The binder covered a patch of a bacterial ester cyclase formed by helices and their neighbouring loops, where charged side chains lay among small and nonpolar ones. The binder was a nanobody (VHH), and residues are numbered sequentially along each chain, not by an antibody scheme. All structures and binding outcomes described here were computed, and none was measured.

Target sequence: MLATTAQATDLKVLAQRFIDDVINARDLDGALTEMVVEDFVEQNPLPGQGPGRAGLADVLAGMFAAFPDLHWTLRDTVVENDRVMSLSTWTGTHRGDFMGIPATGRSVEVEAWTIDWYRDDRMVQSRIIMDVAGLLMQLGVIPAPAAD

Starting nanobody sequence: AVQLQASGGGFVQPGGSLRLSCAASGFTSKYYAMGWFRQAPGKEREFVSAIDWVDGTTYYADSVKGRFTISRDNSKNTVYLQMNSLRAEDTATYYCARSYAIDDLLEGNDGGGIVWGQGTQVTVSS

Backbone model:
């Protein structure tokens, strides 16, 4: 009798919890280790990102250092079977080195999409794309497209 | 589990020197910042110094600038605070702290994932 919608609700809860506890609360030693498997795989790693959960922790720590006021907002989710696709935006003020770019002091708002795969309530792999061009334009590192 | 072990406190005369150290272990990421805070009896905990993991930039409270030097030995995951020209008002319990975001240390934002070490007592008295 029970439909499979219970799994969909659980993954949406996990997606929100990851943003709230791991990212916005900066809990890389507690929540991250509870929610992500050690041999985690990022399918679209940033340049220089190391393997596994430790590599993800390093990327997040790098973002926290470069954007100390970093805040992520979950905008929407779609769930299919064992995976959740999330649309998020994050904001921050560029106060430290990021991707080789010295602090600019500028504030940014960046859109990101992820697909996260879960097994036994723990994230086993992810694929992320963010609006890097928009980020670089907002930081003033590359010019905005000309009005024509 | 994350652990911060501070040491090097003691009794010293005014004008003297001490070197505090804080060894860190158990981190999920190698990119962290460390700092020192102090608390005198009846006072609120106050920022002393911090060092940024990204570029090694150092920060100092005005009251210690020029007298205290923070440094880091990456091979030992240890931060040091060299305290010179000590004054009676430097008497306090000194705490090391770690965060993944330097601004949390600079602003004392305890809700931002700061991990605190146990204190080490520094007493400056004639």
């Amino acid at each position: 009798m029970l439909a499979t919608t219970a799994q969909a609700t659980d993954l949406k809860v996990l997606a929100q919890r990851f943003i709230d506890d791991v990212i916005n609360a900066r809990d890389l030693d507690g929540a991250l280790t509870e929610m992500v498997v050690e041999d985690f795989v990022e399918q679209n790693p940033l340049p220089g990102q190391g393997p596994g959960r430790a590599g993800l922790a390093d990327v997040l720590a790098g973002m926290f250092a470069a954007f100390p006021d970093l805040h992520w907002t979950l905008r929407d989710t779609v769930v299919e079977n064992d995976r959740v696709m999330s649309l998020s935006t994050w904001t921050g003020t560029h106060r430290g080195d990021f991707m080789g770019i010295p602090a600019t002091g500028r504030s940014v708002e960046v859109e990101a999409w992820t697909i996260d795969w879960y097994r036994d309530d723990r994230m086993v792999q992810s694929r992320i794309i963010m609006d890097v061009a928009g980020l670089l334009m907002q930081l003033g590192v590359i010019p905005a497209p000309a009005a024509d | 589990a994350v652990q911060l072990q501070a040491s090097g406190g003691g009794f010293v005369q005014p004008g003297g020197s001490l070197r505090l150290s804080c060894a860190a272990s158990g981190f999920t990421s190698k990119y962290y910042a460390m700092g020192w805070f102090r608390q005198a009896p009846g006072k609120e905990r106050e920022f002393v110094s911090a060092i940024d993991w990204v570029d090694g930039t150092t920060y100092y409270a005005d009251s210690v600038k020029g007298r205290f030097t923070i440094s880091r030995d990456n091979s030992k995951n240890t931060v040091y605070l060299q305290m010179n020209s000590l004054r009676a008002e430097d008497t306090a319990t000194y705490y090391c702290a770690r965060s993944y975001a330097i601004d949390d240390l600079l602003e004392g934002n305890d809700g931002g994932g700061i991990v605190w070490g146990q204190g080490t007592q520094v007493t400056v008295s004639s």

In the starting model, target D29 was met by binder V2 from the framework, T28 from CDR1, and R98 and Y100 from CDR3. Binder S29, K30 and Y31 in CDR1 gathered around target D58 on a helix, and binder D103 in CDR3 rested against target P68 in a loop. Each round introduced a mutation into the parent, meaning the best design up to that point, and was judged against it.

In round 1, Y100Q in CDR3 was predicted to be detrimental to binding. The tyrosine had lain against target L28, D29 and A61 and hydrogen-bonded to D29, whereas the glutamine variant could not be placed with confidence. Glutamine can form hydrogen bonds but lacks a broad ring, so lost packing was a plausible cause.

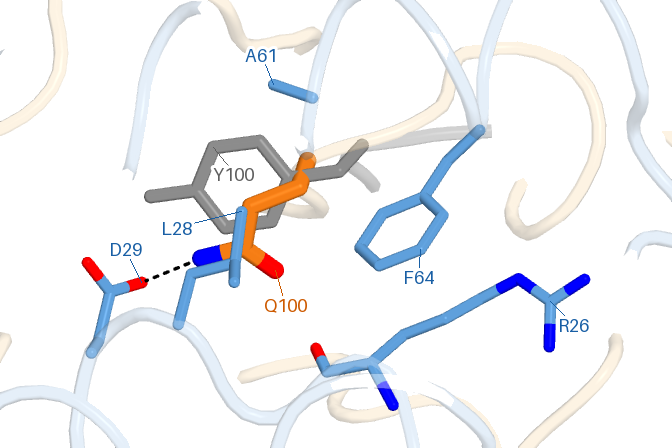
Y100Q near target L28, D29 and A61, with the old side chain in gray, the new one in orange and target residues in blue. Each close-up shows one of several predicted models, with close polar atoms joined by dashes; the text follows the consensus of the predictions, so the two can differ.

When A101F was introduced into CDR3 in round 2, modelled binding weakened. The alanine had only grazed target F64, and no reliable pose emerged with phenylalanine. An aromatic ring might in principle pair with F64, but the result suggested too little room for one.

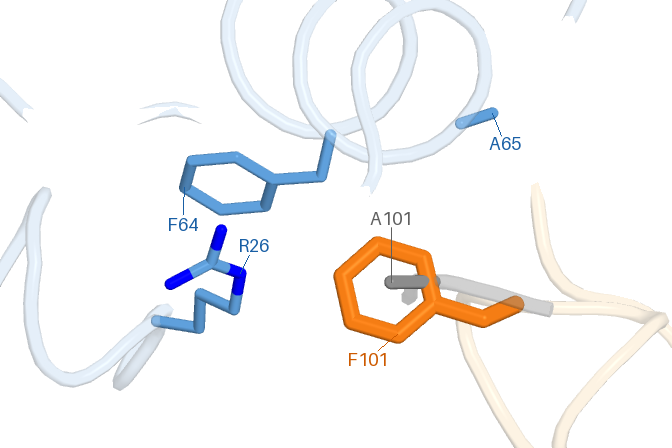
A101F beside target R26, F64 and A65.

Under the Y100R variant of round 3, interaction with the target was predicted to be disfavoured. Arginine could have offered target D29 a complementary charge, but the complex was too uncertain to show such a pairing. Charge apparently did not make up for the tyrosine's fit against nonpolar target L28 and A61.

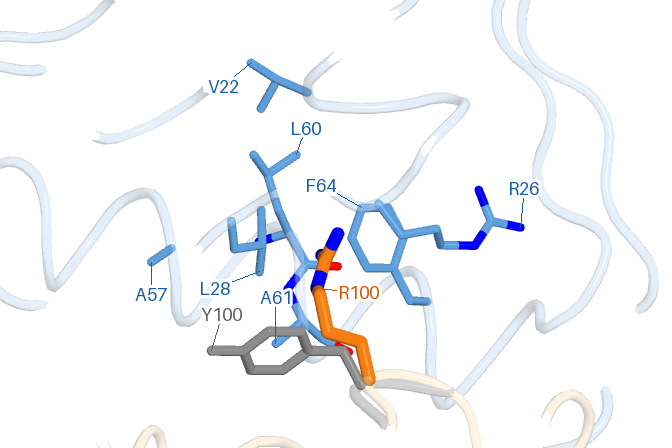
Y100R laid onto the parent's pose, with target R26, L28, A61 and F64.

In round 4, the CDR3 mutation D103E was judged neutral for predicted binding. Glutamate kept the aspartate's contact with target P68 and, being longer, also reached target R95 in a salt bridge. The cost of removing water and ordering a flexible side chain may have cancelled that gain. The mutation was not carried forward.

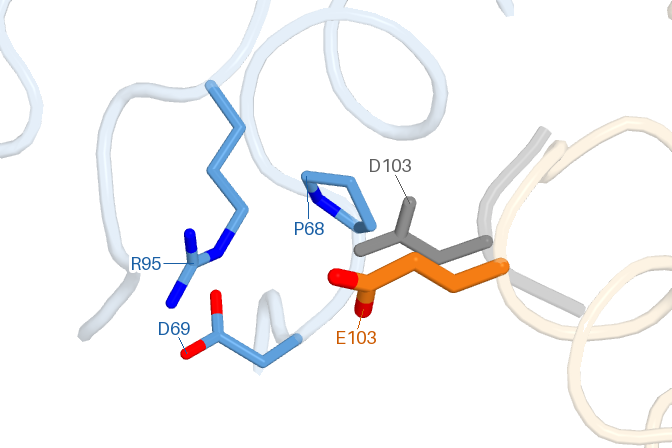
D103E with target P68, D69 and R95.

In terms of computed binding, S29Y in CDR1, tested in round 5, was a step backward from the parent. The serine had sat against target A57 and D58 and hydrogen-bonded to D58, while the tyrosine variant had no dependable placement. A hydroxyl on a large ring probably could not stand in for one held so close to the helix.

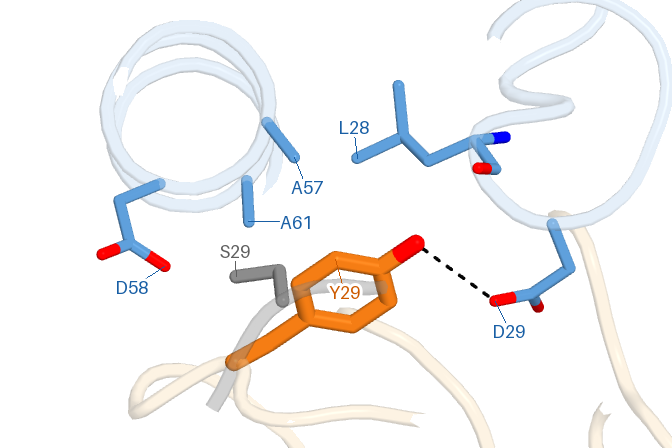
S29Y near target A57, D58 and A61.

With R98N in CDR3, the binder of round 6 was expected to bind less strongly. The arginine had formed a salt bridge with target D29, and the variant's pose was uncertain. Asparagine has neither the charge nor the reach of arginine, which suggested that this ion pair was useful.

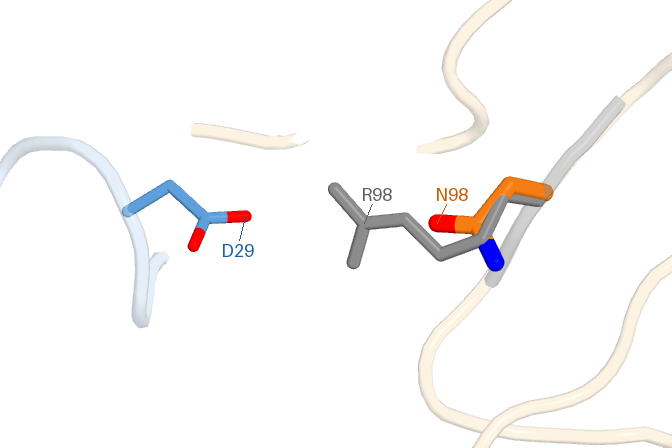
R98N superimposed on the parent's pose, with target D29.

Applied to CDR1 in round 7, T28R was predicted to be neutral for binding. The threonine had hydrogen-bonded to target D29 and the backbone of target L28, and had touched A57. The arginine variant could not be positioned reliably, so contacts did not explain why it was tolerated. The starting design remained the parent.

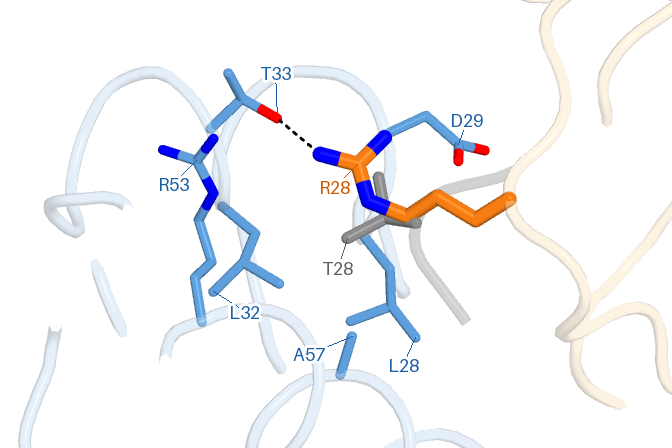
T28R among target L28, D29, T33 and A57.

When D52N was introduced into CDR2 in round 8, predicted binding improved, and the variant became the parent. The aspartate had made no consistent target contact, and the asparagine only brushed target A65. Elsewhere, binder Y31 gained contact with target A61, while binder T28 left target A57, and target D58 lost its packing with binder S29 and its hydrogen bond to the K30 backbone. These shifts did not clearly account for the gain, although removing a negative charge may have suited a site bearing acidic residues.

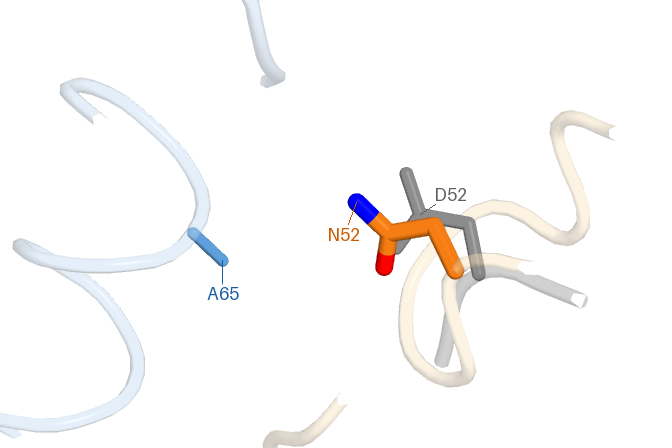
D52N beside target A65.

Round 9 repeated S29Y in the new parent, and the modelled interaction was again disfavoured. The serine had still touched target A57 and hydrogen-bonded to D58, and tyrosine once more left the complex poorly defined. The same result in both backgrounds supported a preference for a small side chain here.

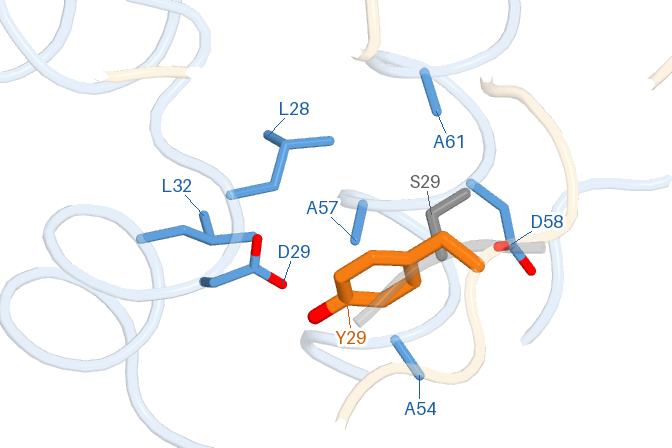
S29Y with target L32, A54, A57 and D58.

In round 10, A33L in CDR1 came out ahead in predicted binding and was kept alongside D52N. Neither alanine nor leucine made lasting contact with the target, but binder A101 now rested on target P68 and binder D104 formed a salt bridge with target R26. The effect therefore seemed indirect, perhaps because the larger nonpolar side chain supported CDR3 from within the nanobody.

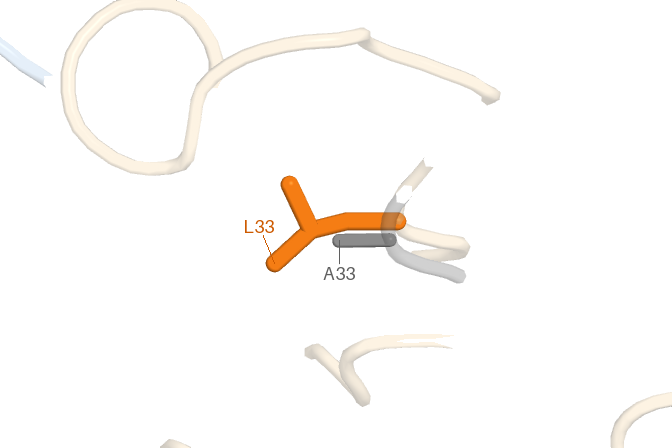
A33L, with no target residue near enough to be drawn.

For computed binding, Y100L in round 11 was a large step backward from the parent. The tyrosine had by then been contacting target F64 as well as L28, D29 and A61, and hydrogen-bonding to D29. The leucine variant gave no trustworthy pose. Taken with glutamine and arginine, this suggested that polarity, charge or hydrophobicity alone could not replace the tyrosine's size and flat shape.

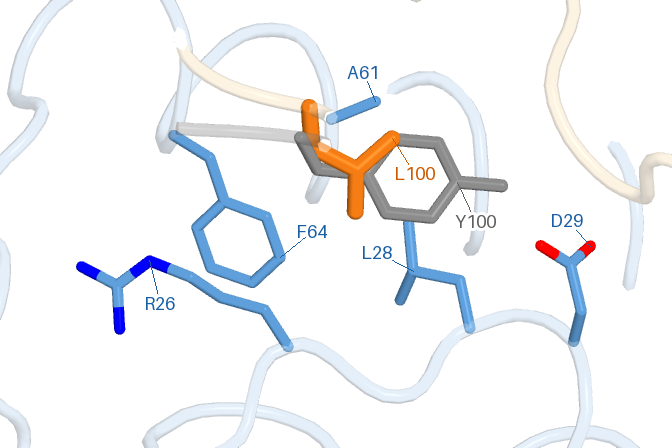
Y100L near target L28, D29, A61 and F64.

Carrying Y31N in CDR1, the binder of round 12 was expected to bind about as strongly as the parent, which was retained. Tyrosine had leaned on target D58 and A61, and asparagine kept only the A61 contact. Unlike the ring at binder position 100, this one appeared dispensable.

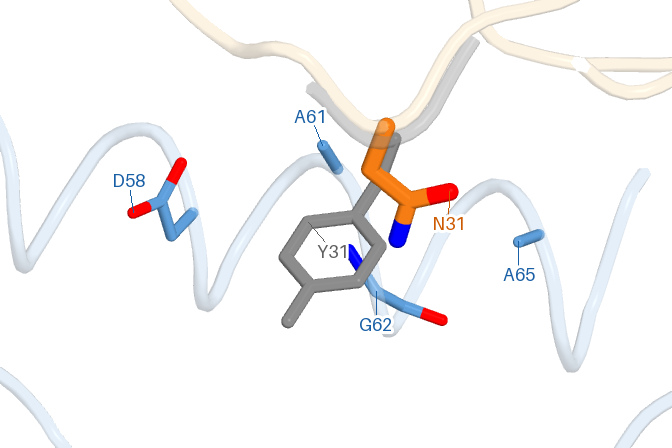
Y31N with target D58, A61, G62 and A65.

In round 13, L33D in CDR1 was predicted to be highly detrimental to binding. The leucine had no regular target contact to lose, yet the aspartate variant could not be confidently placed. A carboxylate may have disrupted nonpolar packing that supported the loops, a reading consistent with the earlier advantage of leucine over alanine.

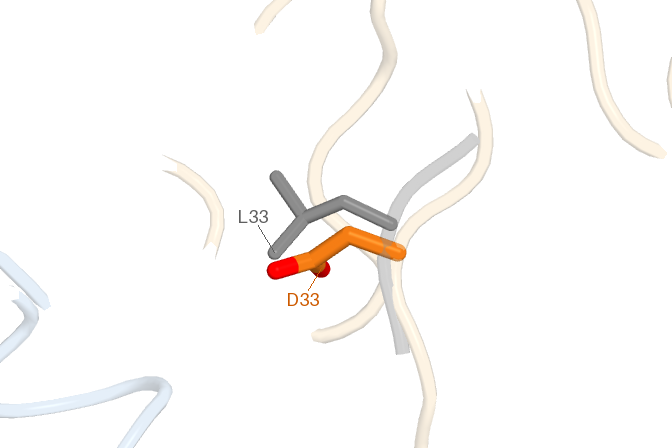
L33D, with no target residue within drawing distance.

When I102M was introduced into CDR3 in round 14, computed binding weakened. The isoleucine had packed against target P68, and the methionine variant's arrangement was unresolved. Both residues are nonpolar, so the stiffer, branched isoleucine may have fitted the proline or shaped the loop better.

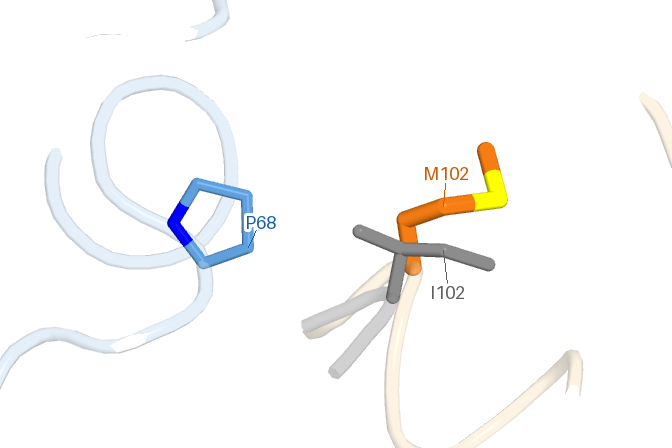
I102M beside target P68.

Under the CDR1 variant T28K in round 15, the predicted interaction was essentially unaffected, and the parent was unchanged. Lysine kept contact with target D29 but gave up the threonine's hydrogen bonds to it. Binder Y31 gained contact with target G62, and binder Y100 stopped packing against target D29. As with arginine earlier, a positive charge near D29 may have offset what was lost.

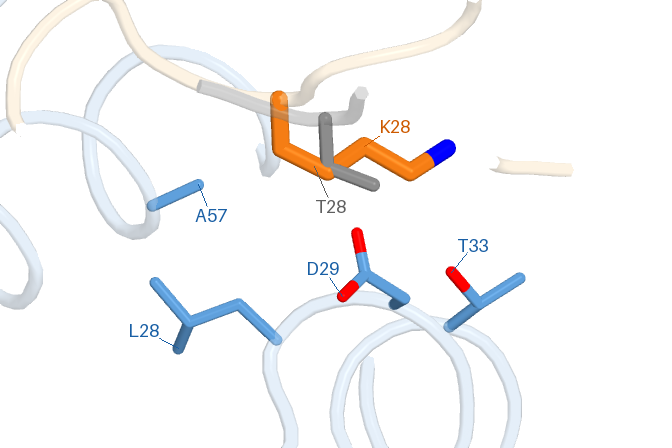
T28K with target L28, D29, T33 and A57.

In round 16, A101M in CDR3 fell far behind the parent in predicted binding. The alanine had sat against target P68, and no convincing pose was found with methionine. Since both a rigid ring and a flexible chain had fared poorly here, size was the likeliest limitation.

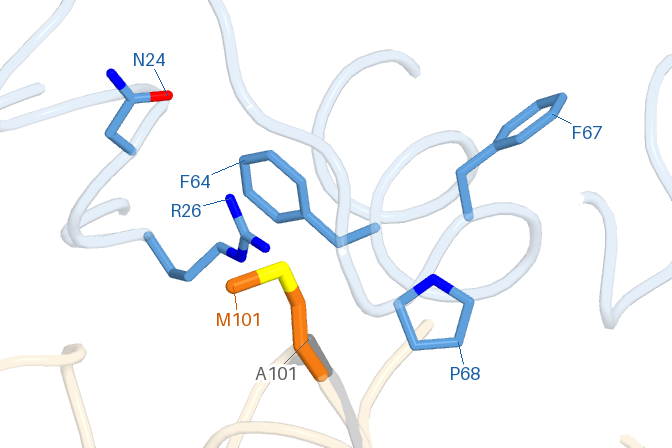
A101M overlaid on the parent's pose, with target R26, F64, F67 and P68.

In terms of predicted binding, Y31K in CDR1, tested in round 17, was a large improvement over the parent and was kept. Tyrosine had contacted target D58 and A61, whereas lysine contacted only D58. Binder K30 gained packing and a backbone hydrogen bond with target D58, and binder T28 returned to target A57. In exchange, binder Y100 lost its packing and hydrogen bond with target D29, and binder I102 left target P68. No salt bridge was seen for the lysine, but because asparagine had been neutral here, positive charge near D58 was a reasonable explanation.

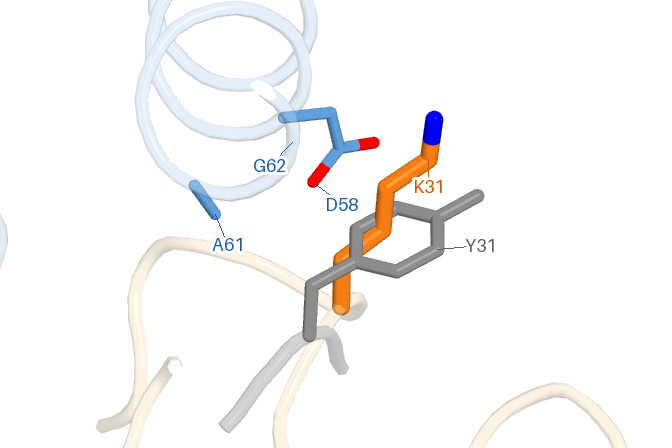
Y31K near target D58, A61 and G62.

The best design overall combined Y31K, A33L and D52N. It was predicted to bind far better than the starting nanobody, and its interface was modelled with confidence.

Final nanobody sequence: AVQLQASGGGFVQPGGSLRLSCAASGFTSKKYLMGWFRQAPGKEREFVSAINWVDGTTYYADSVKGRFTISRDNSKNTVYLQMNSLRAEDTATYYCARSYAIDDLLEGNDGGGIVWGQGTQVTVSS

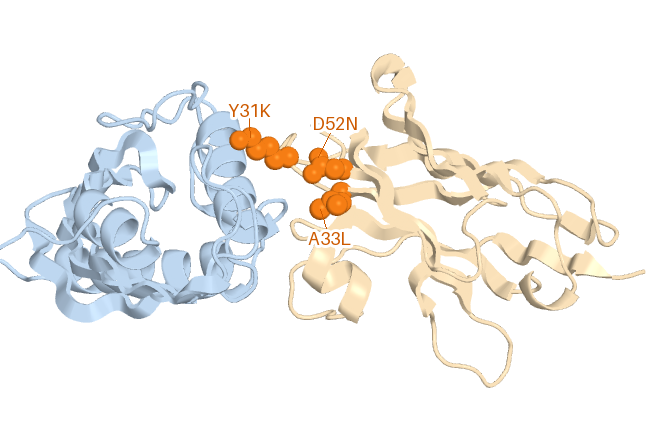
The whole final complex, with the target in pale blue, the binder in pale orange and the side chains that differ from the start as orange spheres.

Taken together, the predictions favoured a binder that met target D29 and D58 with hydrogen bonds and positive charge. At D29, binder R98 supplied a salt bridge, V2 packing and T28 hydrogen bonds, although lysine or arginine was tolerated in place of T28. At D58, the preferred arrangement was a small hydrogen-bonding side chain at binder position 29, followed by lysines at 30 and 31. The nonpolar surface of target L28, A61 and F64 was best served by binder Y100, whose ring stayed in contact even after its hydrogen bond had gone. Target P68 was covered by the small binder A101 and by D103, where glutamate did equally well.

Behind the interface, the predictions favoured nonpolar leucine at binder position 33 and uncharged asparagine at 52, with aspartate the poorer choice at both. They argued against bulky side chains at binder positions 29 and 101, methionine at 102, loss of the arginine at 98, and non-aromatic replacements for Y100.